Mutations in a minibinder against a Sporolactobacillus rubrerythrin diiron-binding domain-containing protein

Target sequence: MMDFGQAEFRQTPEQSAEGQMIERLGTSITSEYNAIHCYEVLMNEARTETEKRQIAEIRNDEVRHYHTFSALYHQLTGRTYSAHQTEMCPNTYPEGLRHAIESEQNAVDFYLESGDEAHNPHVRSIYYRIAKDEQQHAVWFLYFYTLNKF

Starting binder sequence: QESNLTPEEKDELKSDFGEYLERRFQEAVDAIYADPDISSDEAREAALKQAAESLTEEWNAILDEYAAEQ

This is the structural model for those sequences.
């Protein structure tokens, strides 16, 4: 029997899993928001036009990820997630590159976990595809870090 | 052969991948700097870029197998 309007309600497995996914989507949106802002700072610190252009392309990927996660969040909640920056962006190129490497590696781990936890196959495939993008970004930042001989 | 990974094996690959990338890239960097035939800045940059591209391809293949098992 379905019971609407109860002050205290029982969560079904589907409701609990959906709640966990909504929370993960919010975390994902925030992570992308931080990347968008910090990579704008980073690209403006880049030492060559080649590095600047590649970092700008990586930032464009993060903008696309942000919109993808935001659309999923809206589909599940009917609301727009209100993102804000939760971390400071480093203000030197070496610190910015190191931070970017670590942030991308953390994003890979979190997005793979989120895909593993997703019950909806569409959400799962999105998380795995985006994790793949993030690992490619980590490699680019590792390469630039190494090139600059810090 | 990673197409039939157990949940425990998947966890090991995920926990290894961040460390895996830095370790594997550093190994390539060390080999490039130790190679006497790679002696110009341009040759070194090209070799480093190729190593980065090869590592990206390796990771993409592993993740594709991981995703296919879901």
């Amino acid at each position: 029997m379905m019971d609407f309007g109860q002050a205290e309600f029982r969560q079904t497995p589907e409701q609990s899993a959906e709640g966990q996914m909504i929370e993960r989507l919010g975390t994902s949106i925030t992570s992308e928001y931080n990347a968008i802002h910090c990579y704008e700072v980073l690209m403006n610190e880049a030492r060559t036009e080649t590095e600047k252009r590649q970092i700008a392309e990586i930032r464009n990927d993060e903008v696309r990820h942000y919109h993808t996660f935001s659309a999923l969040y809206h589909q599940l909640t009917g609301r727009t997630y209100s993102a804000h920056q939760t971390e400071m962006c480093p203000n030197t190129y070496p610190e910015g590159l190191r931070h970017a490497i670590e942030s991308e590696q953390n994003a890979v781990d979190f997005y793979l976990e989120s895909g593993d936890e997703a019950h909806n196959p569409h959400v799962r495939s999105i998380y795995y595809r985006i994790a793949k993008d993030e690992q490619q970004h980590a490699v680019w930042f590792l390469y630039f870090y190494t090139l600059n001989k810090f | 052969q990673e197409s039939n990974l157990t949940p425990e094996e998947k966890d090991e690959l995920k926990s290894d991948f961040g460390e895996y990338l830095e370790r594997r890239f550093q190994e390539a960097v060390d080999a490039i700097y130790a190679d006497p035939d790679i002696s110009s800045d341009e040759a070194r940059e090209a070799a480093l870029k190729q190593a980065a591209e090869s590592l990206t391809e390796e990771w993409n293949a592993i993740l594709d197998e991981y995703a296919a098992e879901q």

The site is a largely helical face of the target. One end is hydrophobic and aromatic, built around Val139, Trp140, Leu142 and Tyr143. Gln135 and Gln136 sit in the middle, and Leu112, Asp116, Tyr128 and Lys132 form a more mixed patch beyond them. The 70-residue binder meets this face mainly with helices 2 and 3. Below, residues numbered up to 70 are the binder's, and higher numbers are the target's.

All structures and binding outcomes here come from computation, not from measurement. Each mutant is built on and compared with the reference, the best design up to that point.

1. With lysine 14 to glutamate, asparagine 60 to aspartate and leucine 63 to phenylalanine, the binder's predicted hold on the target loosens. Lys14 in helix 1 forms a salt bridge with target Asp116, whereas Glu14 finds no lasting partner. In helix 3, Asp60 and Phe63 keep the old contacts and reach Gln136 and Gln135, respectively. Extra negative charge may suit the target's Asp109 and Asp116 poorly, though no mutation is isolated. The starting design remains the reference.

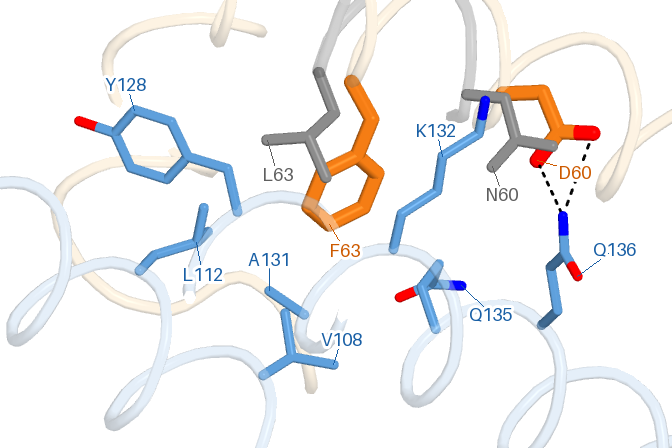
Leucine 63 to phenylalanine and asparagine 60 to aspartate, with old side chains in gray, new ones in orange, and target residues including Leu112, Lys132 and Gln136 in blue. Only one of the repeated predictions is pictured each time, with dashes for its possible hydrogen bonds; a bond that most other predictions lack is treated as absent in the text.

2. The mutant with leucine 21 to tryptophan and phenylalanine 25 to isoleucine honestly looks like a large step backward in predicted binding. In the reference, these helix 2 residues cover target Val139, Leu142, Tyr143 and Thr146. The mutant cannot be placed reliably on the target. Enlarging one side chain while shrinking its neighbor may spoil the fit, even though both stay hydrophobic.

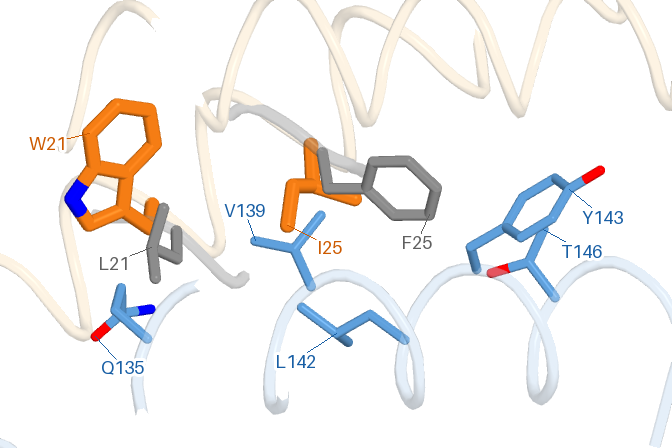
Leucine 21 to tryptophan and phenylalanine 25 to isoleucine, overlaid on the reference's pose beside target Val139, Leu142 and Tyr143.

3. Binding is assessed for glycine 18 to histidine with alanine 52 to valine; the mutant is predicted to bind far less strongly than the reference. Gly18 in helix 2 grazes target Gln105, and Ala52 in helix 3 rests against Tyr143. Crowding at either position is plausible, but there is no trustworthy bound arrangement to inspect.

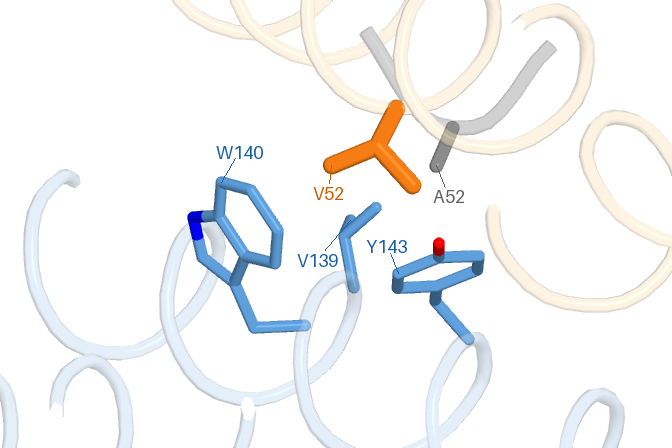
Alanine 52 to valine, with target Val139, Trp140 and Tyr143.

4. If threonine 56 is changed to isoleucine, binding is predicted to be better. Thr56 in helix 3 contacts only target Gln136, while Ile56 also reaches Val139 and Trp140. Binder Lys49 and Glu53 settle against Trp140 too. Replacing a small polar side chain with a larger nonpolar one probably covers this hydrophobic patch more fully. This mutant becomes the reference.

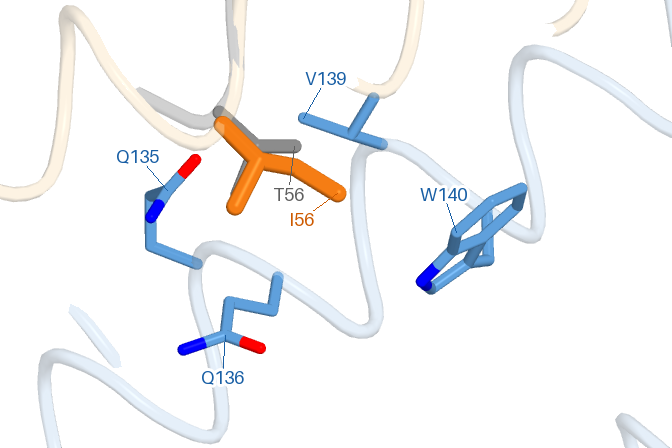
Threonine 56 to isoleucine, with target Gln136, Val139 and Trp140.

5. With glutamate 22 to aspartate, lysine 49 to aspartate and isoleucine 56 to threonine, the modelled hold loosens sharply. In the reference, Glu22 lies against target Leu142, and Lys49 against Trp140 and Tyr143. No dependable complex emerges for the mutant. Short, charged aspartates are probably poor substitutes on these surfaces, and the helpful isoleucine is removed as well.

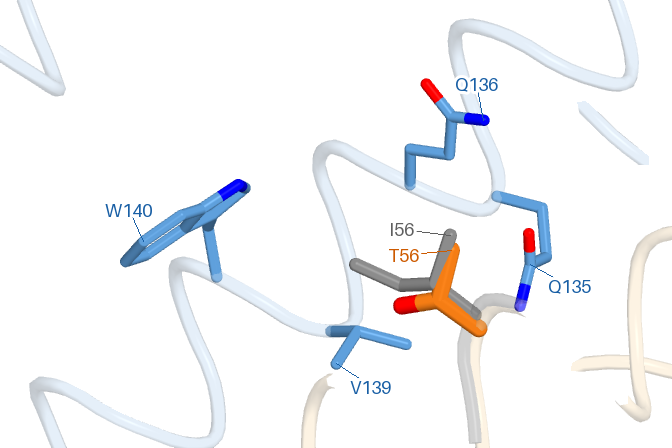
Isoleucine 56 to threonine, with target Gln136, Val139 and Trp140.

6. Honestly, the leucine 48 to glutamate mutant looks like a major setback in the prediction. Leu48 in helix 3 leans on the ring of target Tyr143, and this mutation alone leaves the binder's placement uncertain. The likely cost is trading hydrophobic contact for a carboxylate that would have to shed water to sit there.

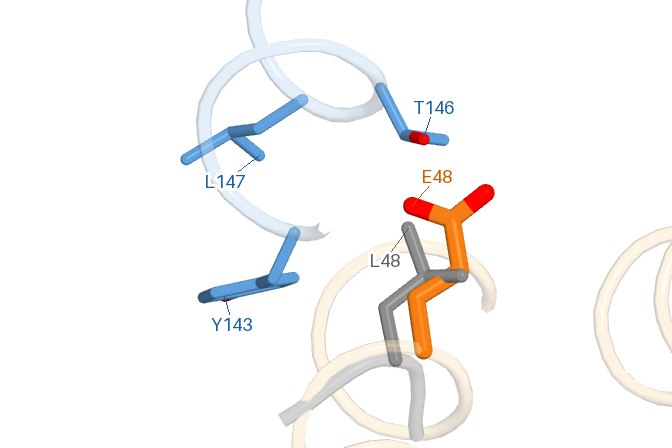
Leucine 48 to glutamate, with target Tyr143, Thr146 and Leu147.

7. Assessed for binding, the mutant with leucine 48 to isoleucine, leucine 55 to methionine and alanine 67 to tyrosine is expected to bind less strongly than the reference. Ile48 and Tyr67 keep their target partners, Tyr143 and Tyr128. Met55 gives up the leucine's contact with Val139 and only brushes Gln135, while binder Ala52 loses Tyr143. Helix 3 may sit less snugly, but the responsible mutation is unclear.

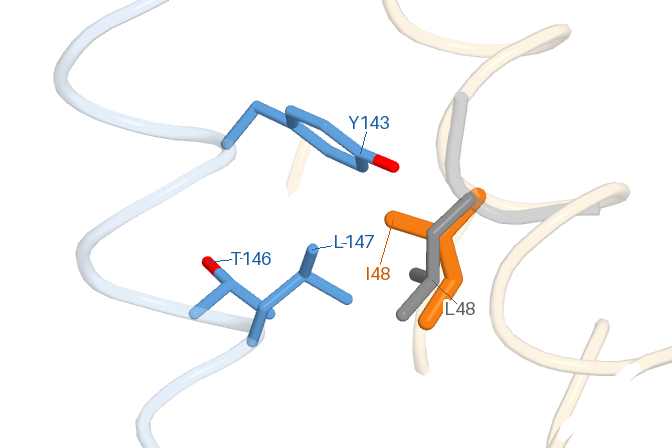
Leucine 48 to isoleucine, with target Tyr143, Thr146 and Leu147.

8. If alanine 52 to leucine and isoleucine 56 to leucine are combined, binding is expected to be much poorer. Leu52 adds target Val139 and Trp140 to the alanine's contact with Tyr143, and Leu56 retains the isoleucine's partners. Binder Glu53 loses Trp140, but the contacts do not explain so large a drop.

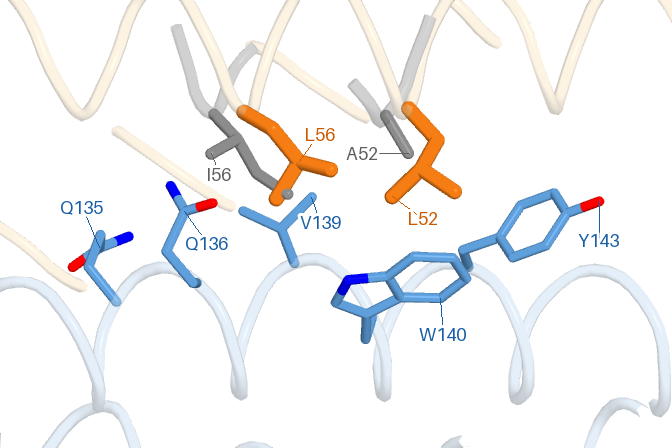
Isoleucine 56 to leucine and alanine 52 to leucine, with target Gln136, Val139, Trp140 and Tyr143.

9. With glutamate 12 to alanine and leucine 21 to valine, the computed hold tightens. Position 12 in helix 1 has no persistent target contact either way, and Val21 touches Val139 more lightly than leucine does. Nearby, binder Phe17 and Gly18 gain backbone hydrogen bonds to target Asp109, and Phe17 meets Leu112, although some contacts elsewhere lapse. The smaller valine may let the start of helix 2 settle closer, or losing a negative charge may help. Both mutations enter the reference.

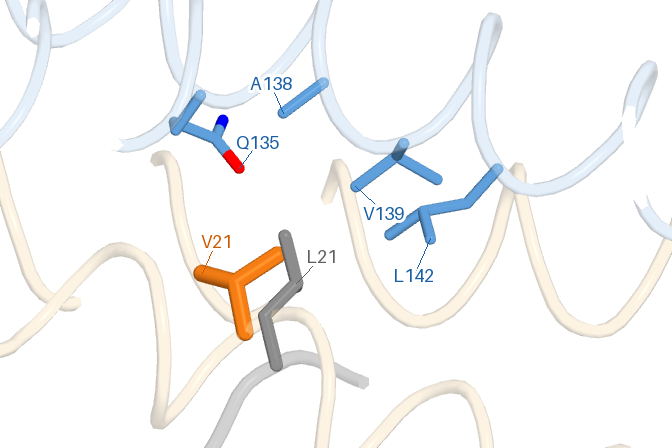
Leucine 21 to valine, with target Gln135, Ala138, Val139 and Leu142.

10. The mutant with glutamate 22 to isoleucine, glutamate 45 to serine and leucine 48 to histidine looks, as modelled, like a long step backward. Ile22 fits against target Ile101, Gln105 and Leu142 but cannot make the glutamate's salt bridge to Arg98 or hydrogen bond to Gln105. Ser45 no longer reaches Leu147. His48 keeps the leucine's neighbors and adds a hydrogen bond to Thr146. Lost polar pairing and a more polar residue beside Tyr143 could both contribute.

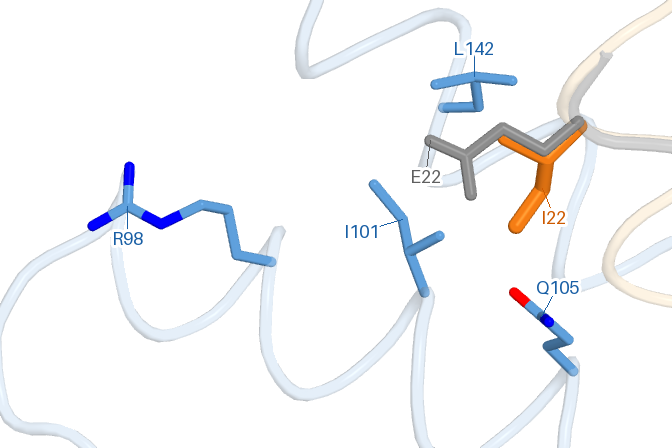
Glutamate 22 to isoleucine, with target Arg98, Ile101, Gln105 and Leu142.

11. Binding is assessed for glycine 18 to asparagine, aspartate 41 to leucine and aspartate 64 to glutamate; the mutant is predicted to bind much more weakly than the reference. Asn18 forms hydrogen bonds with target Gln105 and Asp109, but binder Phe17 loses its bond to Asp109, and Glu22 its pairing with Arg98. Leu41 forfeits a salt bridge to Lys149, while Glu64 preserves the one to Lys132. A disturbed helix 2 and the missing charge pairs are plausible causes.

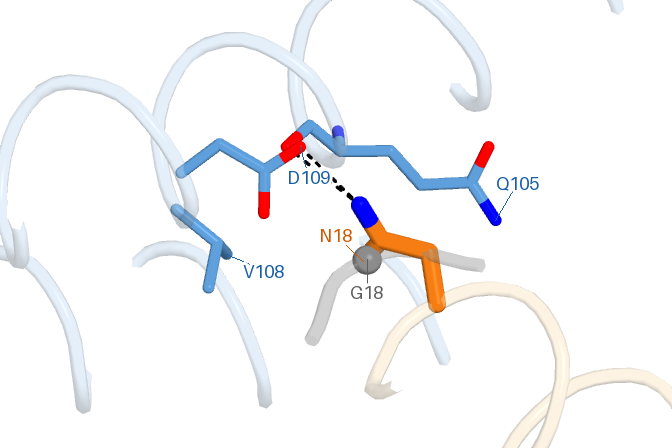
Glycine 18 to asparagine, with target Gln105, Val108 and Asp109.

12. If glycine 18 is changed to serine, computed binding is poorer. Ser18 touches target Gln105, but the glycine's backbone hydrogen bond to Asp109 disappears, as do polar links from binder Lys14 and Asn60. Even a small side chain seems to hinder close approach here, which also fits the histidine and asparagine mutants.

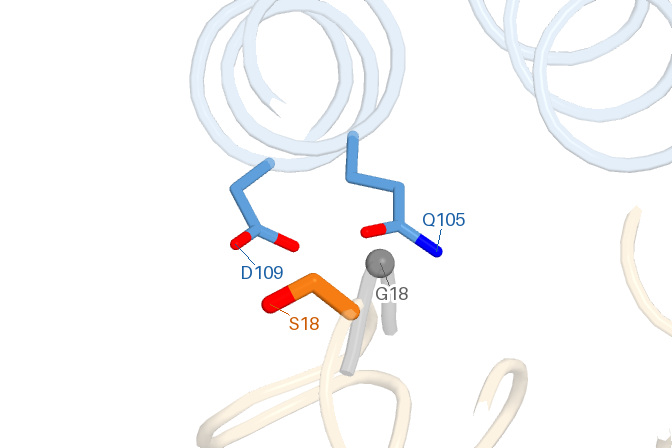
Glycine 18 to serine, with target Gln105 and Asp109.

13. With alanine 52 to arginine, the predicted hold is essentially unchanged. Ala52 only skims the target in this reference, whereas Arg52 lies along Trp140 and Tyr143. Binder Glu53 and Ile56 lose Trp140, so gains and losses may cancel. Size alone at position 52 therefore seems an unlikely explanation for mutants 3 and 8. The reference keeps alanine.

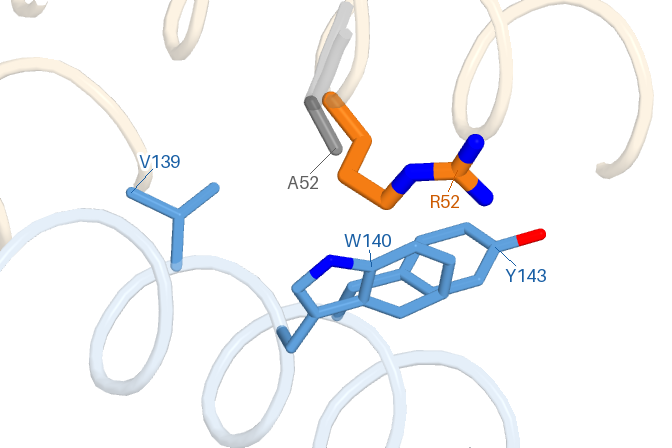
Alanine 52 to arginine, with target Val139, Trp140 and Tyr143.

14. The mutant with aspartate 16 to glycine, leucine 48 to methionine and tryptophan 59 to asparagine honestly looks like an improvement in predicted binding. Gly16 removes a negative charge from a loop at the edge of target Asp109. Met48 maintains contact with Tyr143 and Thr146. Asn59 in helix 3 exchanges the tryptophan's contact with Val139 for a hydrogen bond to Gln135, and binder Leu55 now covers Val139. Reduced repulsion and amide pairing may outweigh the loss of the salt bridge from binder Lys14 to Asp116, but credit cannot be divided. All three mutations join the reference.

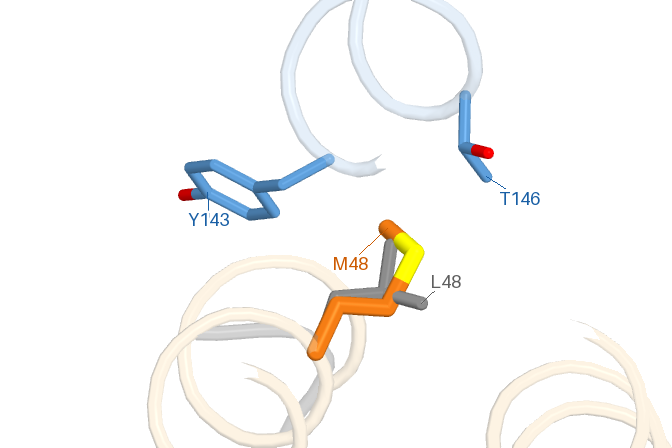
Leucine 48 to methionine, with target Tyr143 and Thr146.

15. Assessed for binding, the isoleucine 56 to phenylalanine mutant is expected to bind less strongly than the reference. Phe56 still meets target Gln136, Val139 and Trp140, but the hydrogen bonds to Gln135 from its backbone and from Asn59 vanish. Binder Lys49 and Glu53 also leave Trp140. The ring may be too bulky for helix 3 to sit flush.

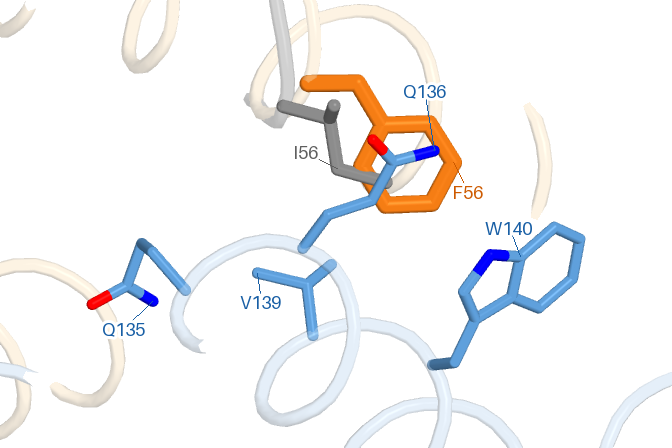
Isoleucine 56 to phenylalanine, with target Gln135, Gln136, Val139 and Trp140.

16. If glutamate 53 to histidine, asparagine 60 to serine and tyrosine 66 to phenylalanine are combined, predicted binding is comparable. His53 still touches target Trp140, and Ser60 keeps the hydrogen bond to Gln135 while losing Lys132. Phe66 stays against Leu112, Asp116 and Tyr128 without the tyrosine's hydrogen bond to Asp116, suggesting that the ring matters more than the hydroxyl. None of these mutations is carried forward.

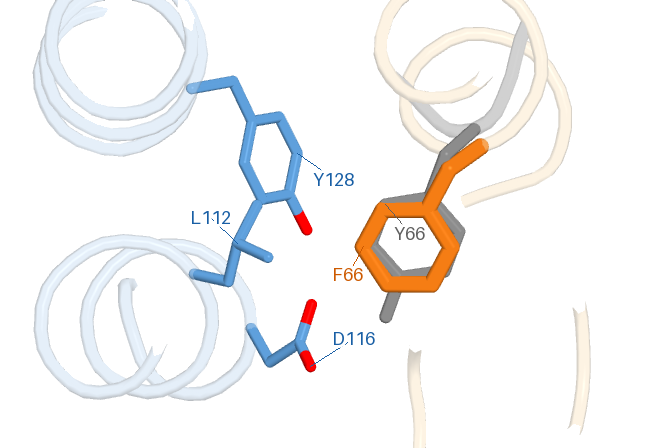
Tyrosine 66 to phenylalanine, with target Leu112, Asp116 and Tyr128.

The best design overall is mutant 14, predicted to bind far better than the start, with a confidently modelled interface. It differs from the start by carrying Ala12, Gly16, Val21, Met48, Ile56 and Asn59.

Final binder sequence: QESNLTPEEKDALKSGFGEYVERRFQEAVDAIYADPDISSDEAREAAMKQAAESLIEENNAILDEYAAEQ

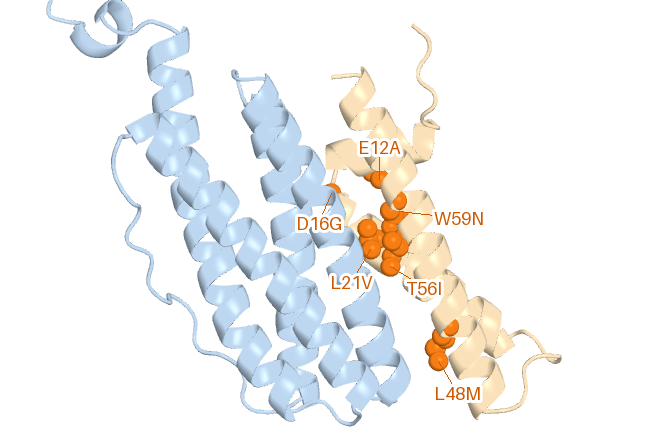
The whole final complex, with the target in pale blue, the binder in pale orange and the side chains that differ from the start as orange spheres.

The predictions favor closely fitted nonpolar side chains over the target's Val139, Trp140, Leu142 and Tyr143. The clearest evidence is for isoleucine at binder position 56, ahead of both threonine and phenylalanine, and for leucine over glutamate at 48, where methionine also serves. Phe25 and Leu55 complete this cover. In helix 2, the predictions favor glycine at 18, whose backbone bonds to target Asp109, and valine at 21 is part of a favorable pair of mutations.

Around this core, the best design matches polar groups: Asn59 and Asn60 with target Gln135, Glu22 with Gln105, and Asp41 and Asp64 with Lys149 and Lys132. An aromatic ring at 66 covers Leu112 and Tyr128. These preferences are less certain, since none is tested alone. The predictions argue against any of the side chains tried in place of Gly18, a negative charge at 48 and a bulky ring at 56, and more tentatively against extra acidic residues near target Asp109 and Asp116. They favor new contacts that leave the neighboring fit intact.